Client: What surface does this antibody Fv cover on its target, the HTH deoR-type domain-containing protein from Halobacteria?

Consultant: It covers a patch of strands and loops, with exposed valines and a tryptophan bordered by acidic residues and a lysine. The structures and binding effects all come from computation, not experiment.

Client: The target sequence is: MGDGTRSGPFEKQHPDEALVRFIETEEVVTTREVADRFDYHLQTARRRLNALHDEGVIERKDVGKRFVWWISDESSTRG

The starting heavy (HC) and light (LC) chains, each numbered sequentially, are: VH: QVQLVQSGAEVRKPGASVKVSCKASGDTSKAAIYSWVRQAPGQGLEWMGSIFPVLDVAAYAQKFQGRVTITADESTSTAYMELSSLRSEDTAIYYCARAVLPRDDRSSWGKGTLVTVSS VL: DIQMTQSPSTLSASIGDRVTITCRASEGISNELAWYQQKPGKAPKLLIYKASNLQSGAPSRFSGSGSGTDFTLTISSLQPDDFATYYCQQGYKWHLTFGGGTKLEIK

Predicted complex (target, then binder):
Amino acid sequence: MGDGTRSGPFEKQHPDEALVRFIETEEVVTTREVADRFDYHLQTARRRLNALHDEGVIERKDVGKRFVWWISDESSTRG
Amino acid sequence: QVQLVQSGAEVRKPGASVKVSCKASGDTSKAAIYSWVRQAPGQGLEWMGSIFPVLDVAAYAQKFQGRVTITADESTSTAYMELSSLRSEDTAIYYCARAVLPRDDRSSWGKGTLVTVSS
Amino acid sequence: DIQMTQSPSTLSASIGDRVTITCRASEGISNELAWYQQKPGKAPKLLIYKASNLQSGAPSRFSGSGSGTDFTLTISSLQPDDFATYYCQQGYKWHLTFGGGTKLEIK
């Protein structure tokens, strides 16, 4: 559960929180899996994942036919 | 602590194929990447290819394209490397390395498998 | 593929010396550079990951620096156990590549 005020039962401070939690729980995801899980068009899933990547929240790897995504290693970012 | 146990040494004739295995034991995650790296006598380290088993996606160095096949069985935490059309220049120690996300840059290494190709 | 140029190929040094080994990437790889130590008959052992992070269990006399294309491994005071071959390796792209190695020999 989040905290504070919210629309519905979730914390409003975390618009991408559900996406981040999904990636964290699955350990590694494809763009298609994200699109399917959240009922996004594939282009929308890419945009949101790229935004999280640009913020340093998640990492990615091009595995030839697709990108895969995972949560950044916090210990490496605080160095 | 993960340990990587590789299959035993192999001797092959030119033109044959060889398949080397690499089993991960201990605390293991499905989000693993296996890489195969070889080292000929007196030479440097040479990446052959990698596989991401949970997605069944592999990539290969151009030098080995068409001769190497890398596969994995996630249920047994085992990766395989098969090299075909062997020649004497393929005599080398073949290492398996494994990394687990999010630490894709911190691999554990097997002890290597010597493959000798001779007439 | 990204070419990794490592120098020198052979380095002679004495116990107690400060040594540096360099590695240059043919294109930018951010900080995605690892350093490995290898002794004869043994598998490579990771020393440094993400250019500057010391792997658990590696001696503190090892340090790494650099980002982009130019990277350096430094041993602050060479010990007998440090005579080995050192390899850099980029992990920026899926197609991994290694430097040619630097053999560190006793003078």

Here is a claim: the HC Leu55Arg + LC Gly91Ile mutant and the starting design bind about equally. True or false?

Consultant: True, they are predicted to be about equal, so the start remains the current lead. In CDR-H2, Arg55 trades leucine's contact with target Thr30 and Val68 for salt bridges to Glu26 and Glu33 and a backbone hydrogen bond from the target's Val28. In CDR-L3, Ile91 hydrogen-bonds through its backbone to target Lys61. The polar gains may only offset the lost packing.

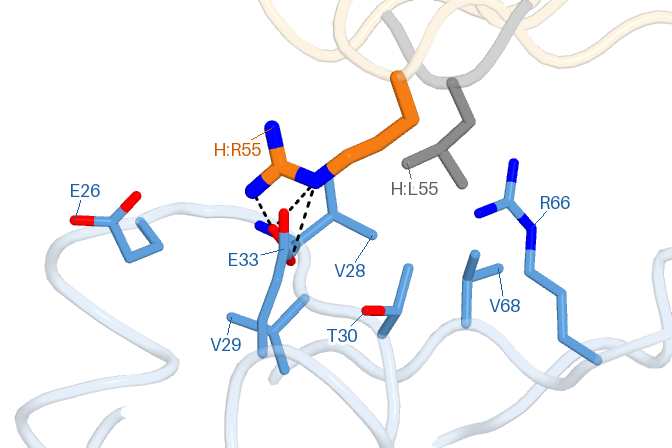
HC Leu55Arg near target Glu26, Val28, Thr30, Glu33 and Val68, with the old side chain gray, the new one orange and the target blue. Dashes in these pictures mark polar contacts in a single prediction; the description keeps to bonds found in a majority of the models.

Client: Can I order HC Pro102Phe without worrying about losing binding?

Consultant: Yes, predicted binding holds steady, though the lead stays. This CDR-H3 position goes from touching target Asp73 to lying against Glu27 and Trp70. The pose shifts, giving HC Lys30 a salt bridge to target Glu26 but pulling HC Phe52 and Leu101 off target Val28. The ring seems to rearrange the interface without improving it.

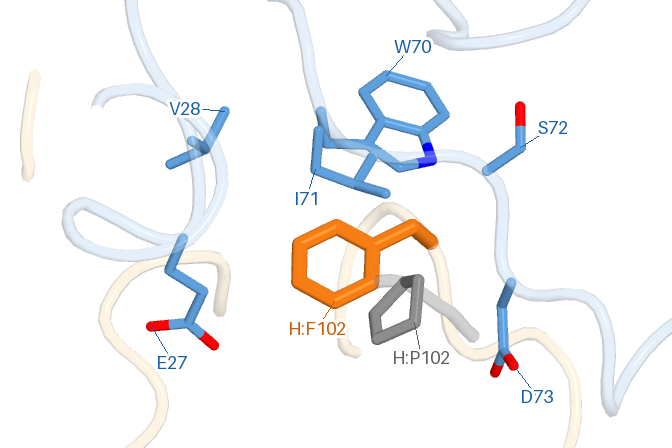
HC Pro102Phe with target Glu27, Trp70 and Asp73.

Client: Should I prioritize HC Ser29Pro + HC Arg103Asp?

Consultant: There is no particular reason to, as computed binding is about unchanged. Pro29 gives up serine's hydrogen bond to target Glu27, and Asp103 replaces a salt bridge to target Asp73 with a like-charge pairing. HC Lys30 gains contact with target Glu27, but the contacts don't really explain such tolerance.

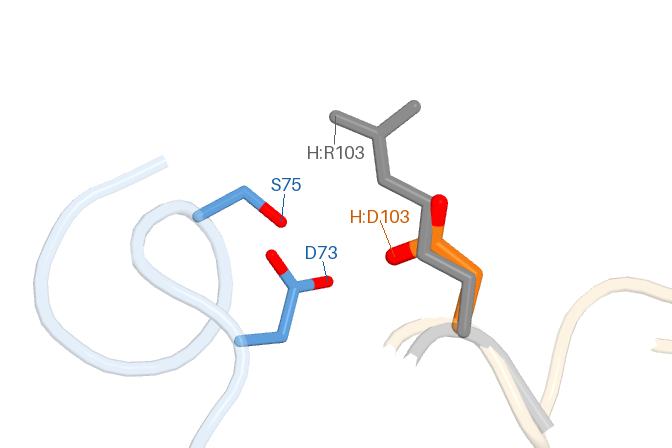
HC Arg103Asp with target Asp73 and Ser75.

Client: Could you check whether HC Phe52Tyr + HC Asp104Asn gives the target a stronger partner?

Consultant: No, the prediction is an equivalent one. Phe52 in CDR-H2 rests against target Val28 and Val68, which tyrosine only grazes in a shifted pose. Asn104 loses aspartate's salt bridge to target Lys61 and its contact with Trp70, but also escapes the like charge of Glu59, which may compensate.

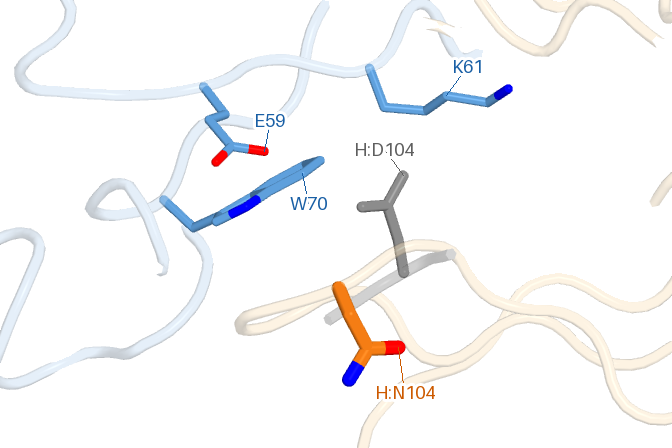
HC Asp104Asn with target Glu59, Lys61 and Trp70.

Client: HC Phe52Val + HC Leu101Pro binds about as well as the current lead. True or false?

Consultant: True, as modelled. Val52 hardly reaches target Val28 and leaves Val68, while Pro101 keeps leucine's contact with target Trp70 but loses Val28. HC Lys30 gains a salt bridge to target Glu26, and the HC Ala31 backbone bonds to Glu27, perhaps making up the difference.

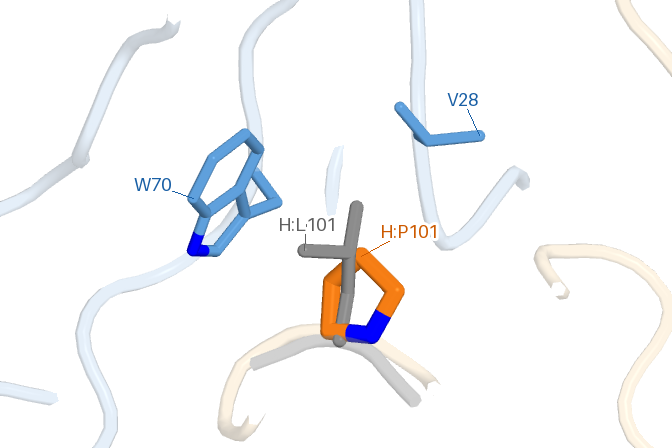
HC Leu101Pro with target Val28 and Trp70.

Client: Is HC Ser29Val + HC Ile33Leu safe to order?

Consultant: Yes, binding is expected to hold. In CDR-H1, Val29 cannot make serine's hydrogen bond to target Glu27, and neither residue at HC 33 has a lasting contact. CDR-H3 picks up hydrogen bonds to target Trp70 and Ser75. As with proline, the serine's bond looks dispensable.

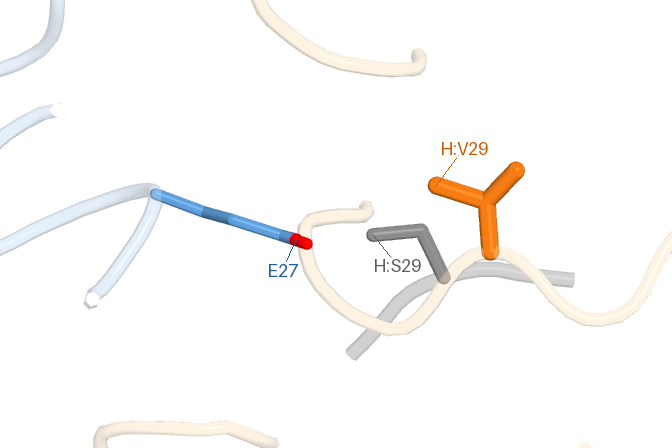
HC Ser29Val with target Glu27.

Client: Does HC Pro102Ala + LC Leu96Glu deserve priority?

Consultant: Yes, predicted binding rises, and this becomes the current lead. Unlike proline, alanine has a backbone NH to donate, and Ala102 forms a main-chain hydrogen bond with target Asp73. In CDR-L3, Glu96 forms a salt bridge to target Lys61 where leucine had no stable contact. HC Ile33 also meets that lysine, while HC Arg103 loses its bridge to target Asp73. Either mutation could be responsible.

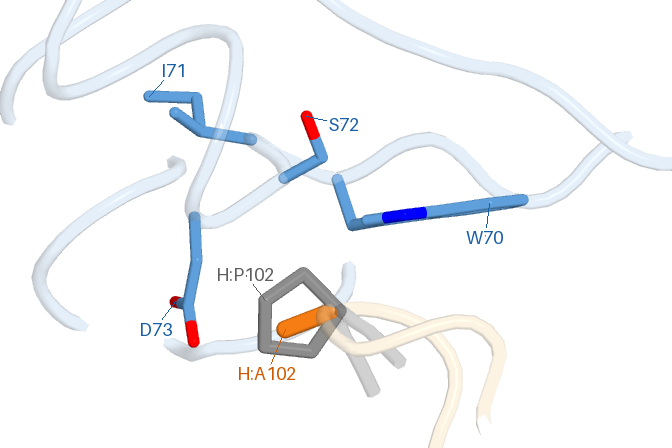
HC Pro102Ala with target Trp70, Ile71, Ser72 and Asp73.

Client: Would HC Val57Pro + LC Trp94Phe make a stronger partner?

Consultant: No, a weaker one by prediction, so the lead stays. Pro57 loses valine's light contact with target Val63 and Arg66. Phe94 still lies against target Lys61 and Val63 and adds a main-chain bond to Asp62. The contacts hardly explain the drop, though a smaller ring or a constrained CDR-H2 might.

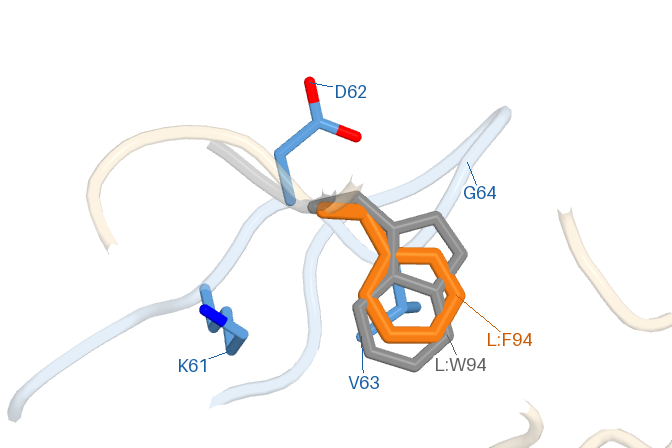
LC Trp94Phe with target Lys61, Asp62, Val63 and Gly64.

Client: My next claim is that HC Lys30Tyr + HC Leu101Ser matches the current lead. True or false?

Consultant: False, it is predicted to bind far worse, and no reliable binding arrangement emerges. In the lead, Lys30 hydrogen-bonds to the backbone of target Glu26 and touches Glu27, while Leu101 lies against target Trp70 and bonds to it through the backbone. Losing a positive charge beside the acids, a nonpolar partner for the tryptophan, or both could be the cause.

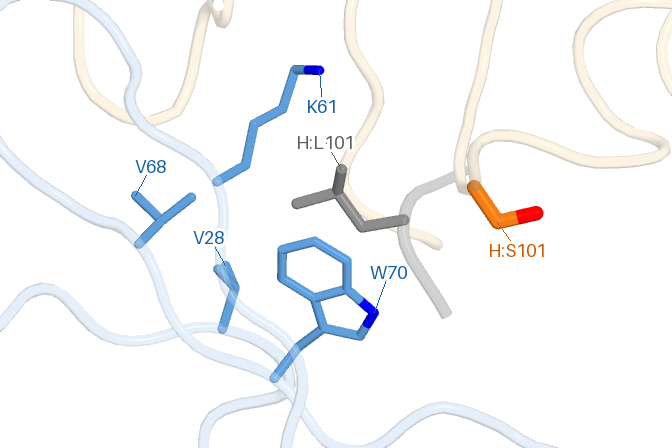
HC Leu101Ser, laid onto the lead's pose, with target Val28, Lys61, Val68 and Trp70.

Client: Can I order LC Asn53Gln + LC Lys93Gln without losing binding?

Consultant: Yes, modelled binding stays level, and the lead stands. LC 53 in CDR-L2 makes no consistent contact either way, and LC 93 only brushes target Lys61 as lysine or glutamine. Both appear peripheral.

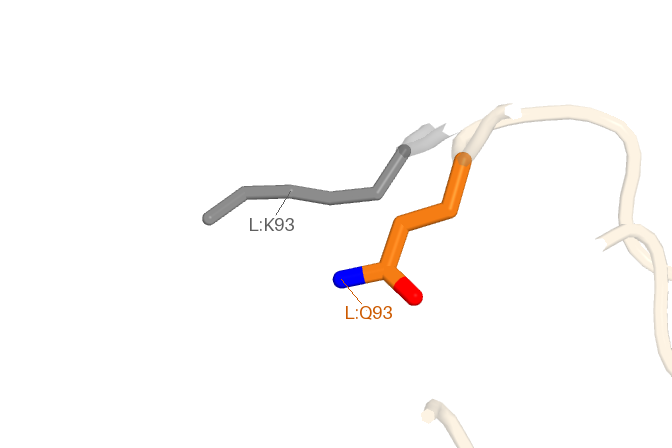
LC Lys93Gln, with no target residue close enough to be drawn.

Client: Should I prioritize LC Gly91His?

Consultant: Yes, computed binding rises, making this the current lead. Glycine and histidine both hydrogen-bond through the backbone to target Lys61, so the contacts don't explain the gain. Histidine may steady the loop, although isoleucine here brought no gain in an earlier double mutant.

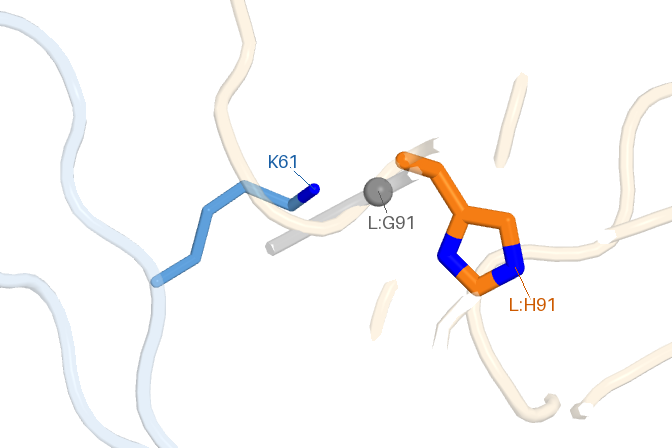
LC Gly91His with target Lys61.

Client: Could you check whether HC Ile33Tyr + HC Asp105Gln is a stronger partner?

Consultant: No, it is predicted to be weaker, and neither mutation is kept. Ile33 sits against target Lys61, which tyrosine only skims. In CDR-H3, Asp105 has a salt bridge to that lysine, whereas Gln105 finds no lasting partner. HC Phe52 also leaves target Val68, and hydrogen bonds to target Glu26 and Ser72 go, suggesting a wider loosening.

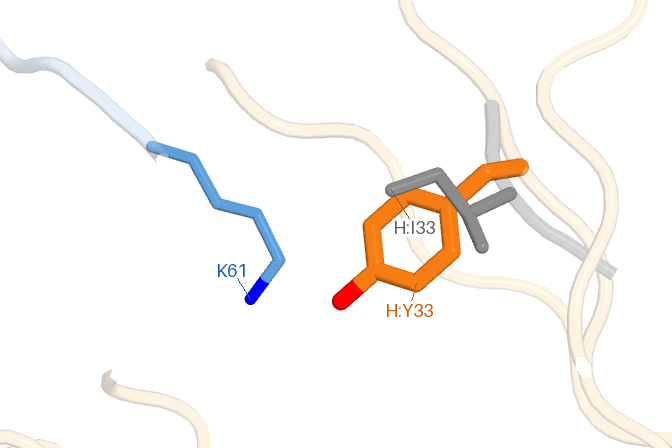
HC Ile33Tyr with target Lys61.

Client: HC Phe52Ile + HC Asp105Gln and the current lead bind about equally. True or false?

Consultant: False, the mutant is expected to bind worse, so the lead stays. Ile52 only grazes target Val63 and Val68, where phenylalanine covers Val28 and Val68. Gln105 again lacks the bridge to target Lys61. The pose shifts, and HC Ile33 leaves that lysine too. This pair cannot tell us which mutation is costly.

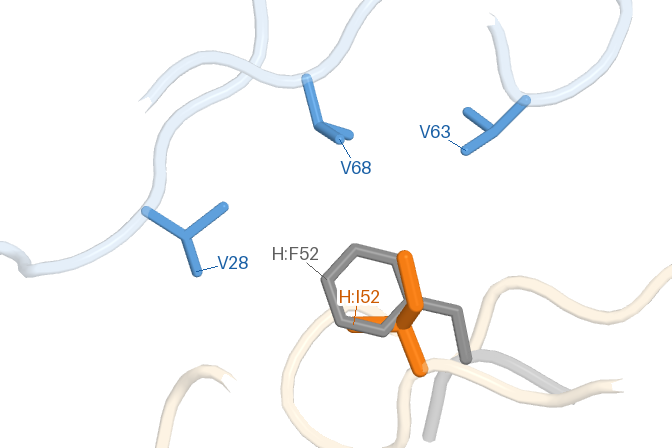
HC Phe52Ile with target Val28, Val63 and Val68.

Client: Can I order HC Ala102Arg + HC Asp104Leu without worrying?

Consultant: No, predicted binding drops, and the lead is unchanged. Arg102 leans on target Trp70 but loses alanine's backbone hydrogen bonds to Ser72 and Asp73. Leu104 removes a like charge near target Glu59 and Glu74, but also a hydrogen bond to Ser72. CDR-H3 probably loses its hold on this target loop.

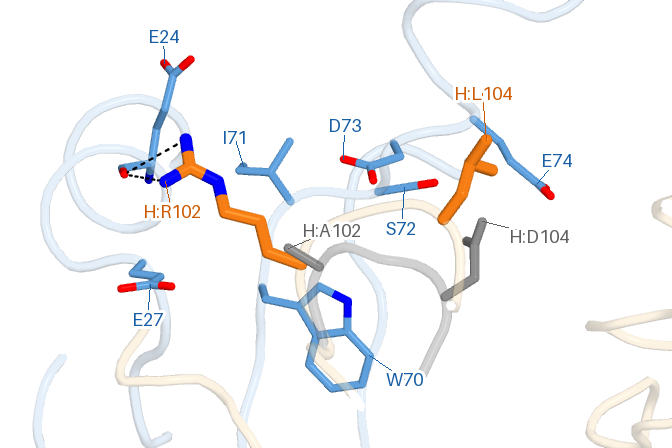
HC Ala102Arg + HC Asp104Leu with target Trp70, Ser72, Asp73 and Glu74.

Client: Is HC Ala58Thr + HC Asp105Gln one to prioritize?

Consultant: Yes, predicted binding rises, and it becomes the current lead. Gln105 now replaces the salt bridge with a hydrogen bond to target Lys61 and also rests against Trp70. HC 58 has no stable target contact as alanine or threonine, though it could act indirectly. Glutamine's benefit, if any, seems to depend on its neighbours, since it makes neither contact alongside HC Tyr33 or Ile52.

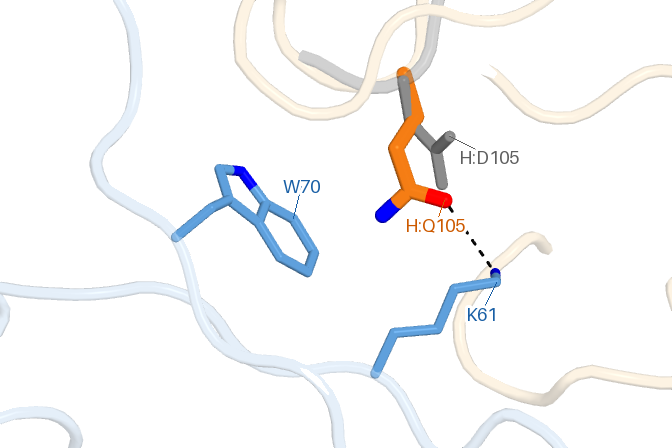
HC Asp105Gln with target Lys61 and Trp70.

Client: Would HC Phe52Ile alone give the target a stronger partner?

Consultant: No, a far weaker one in the prediction, so the lead stays. Isoleucine makes only glancing contact with target Val28 and Val68. The pose shifts and HC Leu55 moves onto those valines, while HC Ile33 leaves target Lys61 and HC Lys30 loses its bond to target Glu26. The ring appears to seat this lead, although the starting design tolerates tyrosine or valine in double mutants.

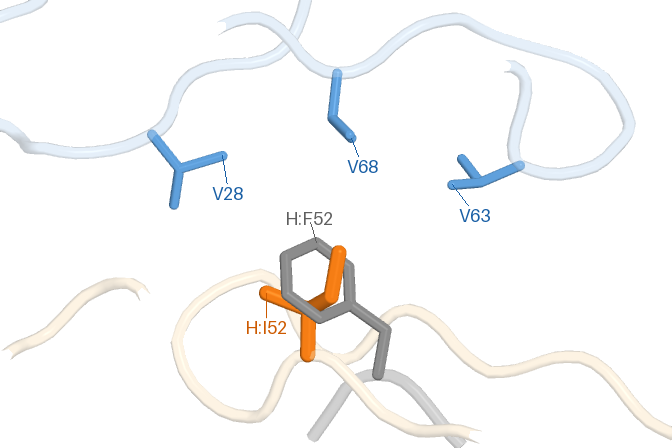
HC Phe52Ile alone, with target Val28, Val63 and Val68.

Client: HC Asp104Gly binds about as well as the current lead. True or false?

Consultant: True, computed binding is about equal, and the lead stands. Glycine gives up the hydrogen bond to target Ser72 but removes the like charge near Glu59, and these may cancel. That points tentatively to Arg102 in the earlier drop, though Leu104 could carry its own cost.

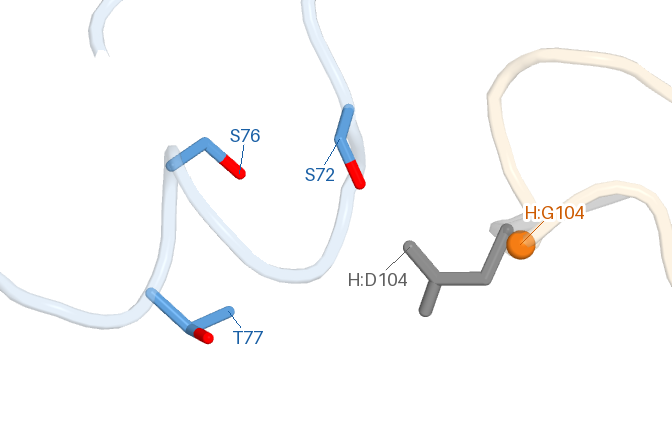
HC Asp104Gly with target Ser72, Ser76 and Thr77.

Client: Which design comes out best overall?

Consultant: The one carrying HC Ala58Thr + HC Pro102Ala + HC Asp105Gln + LC Gly91His + LC Leu96Glu. It is predicted to bind far better than the start, and its modelled interface is confident.

Its sequence is: VH: QVQLVQSGAEVRKPGASVKVSCKASGDTSKAAIYSWVRQAPGQGLEWMGSIFPVLDVTAYAQKFQGRVTITADESTSTAYMELSSLRSEDTAIYYCARAVLARDQRSSWGKGTLVTVSS VL: DIQMTQSPSTLSASIGDRVTITCRASEGISNELAWYQQKPGKAPKLLIYKASNLQSGAPSRFSGSGSGTDFTLTISSLQPDDFATYYCQQHYKWHETFGGGTKLEIK

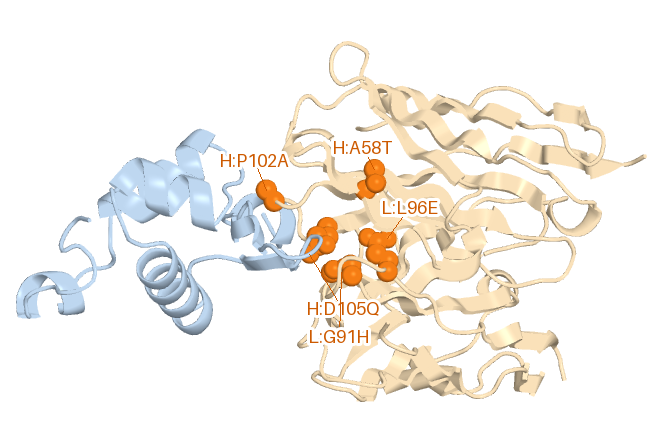
The final complex, with the target pale blue, the binder pale orange and side chains that differ from the start as orange spheres.

Client: So what does this target want from a binder?

Consultant: The predictions favor nonpolar cover for its exposed hydrophobic residues: HC Phe52 over target Val28 and Val68, HC Leu101 against target Trp70, and LC Trp94 on target Val63. Around these they favor hydrogen bonds, with HC Lys30 reaching the backbone of target Glu26 and a small HC Ala102 setting its main chain against target Ser72 and Asp73.

Target Lys61 is a hub, met by HC Ile33, HC Gln105 and the backbone of LC His91, where histidine alone improves the prediction. LC Glu96 is retained, but its salt bridge is not among the final contacts. HC 29 and 103 and LC 53 and 93 look tolerant, and extra salt bridges do not reliably help.

The clearest thing to avoid is isoleucine at HC 52. The predictions also disfavor Lys30Tyr + Leu101Ser, Ala102Arg + Asp104Leu and Ile33Tyr + Asp105Gln in the HC, as well as HC Val57Pro + LC Trp94Phe, though only as pairs.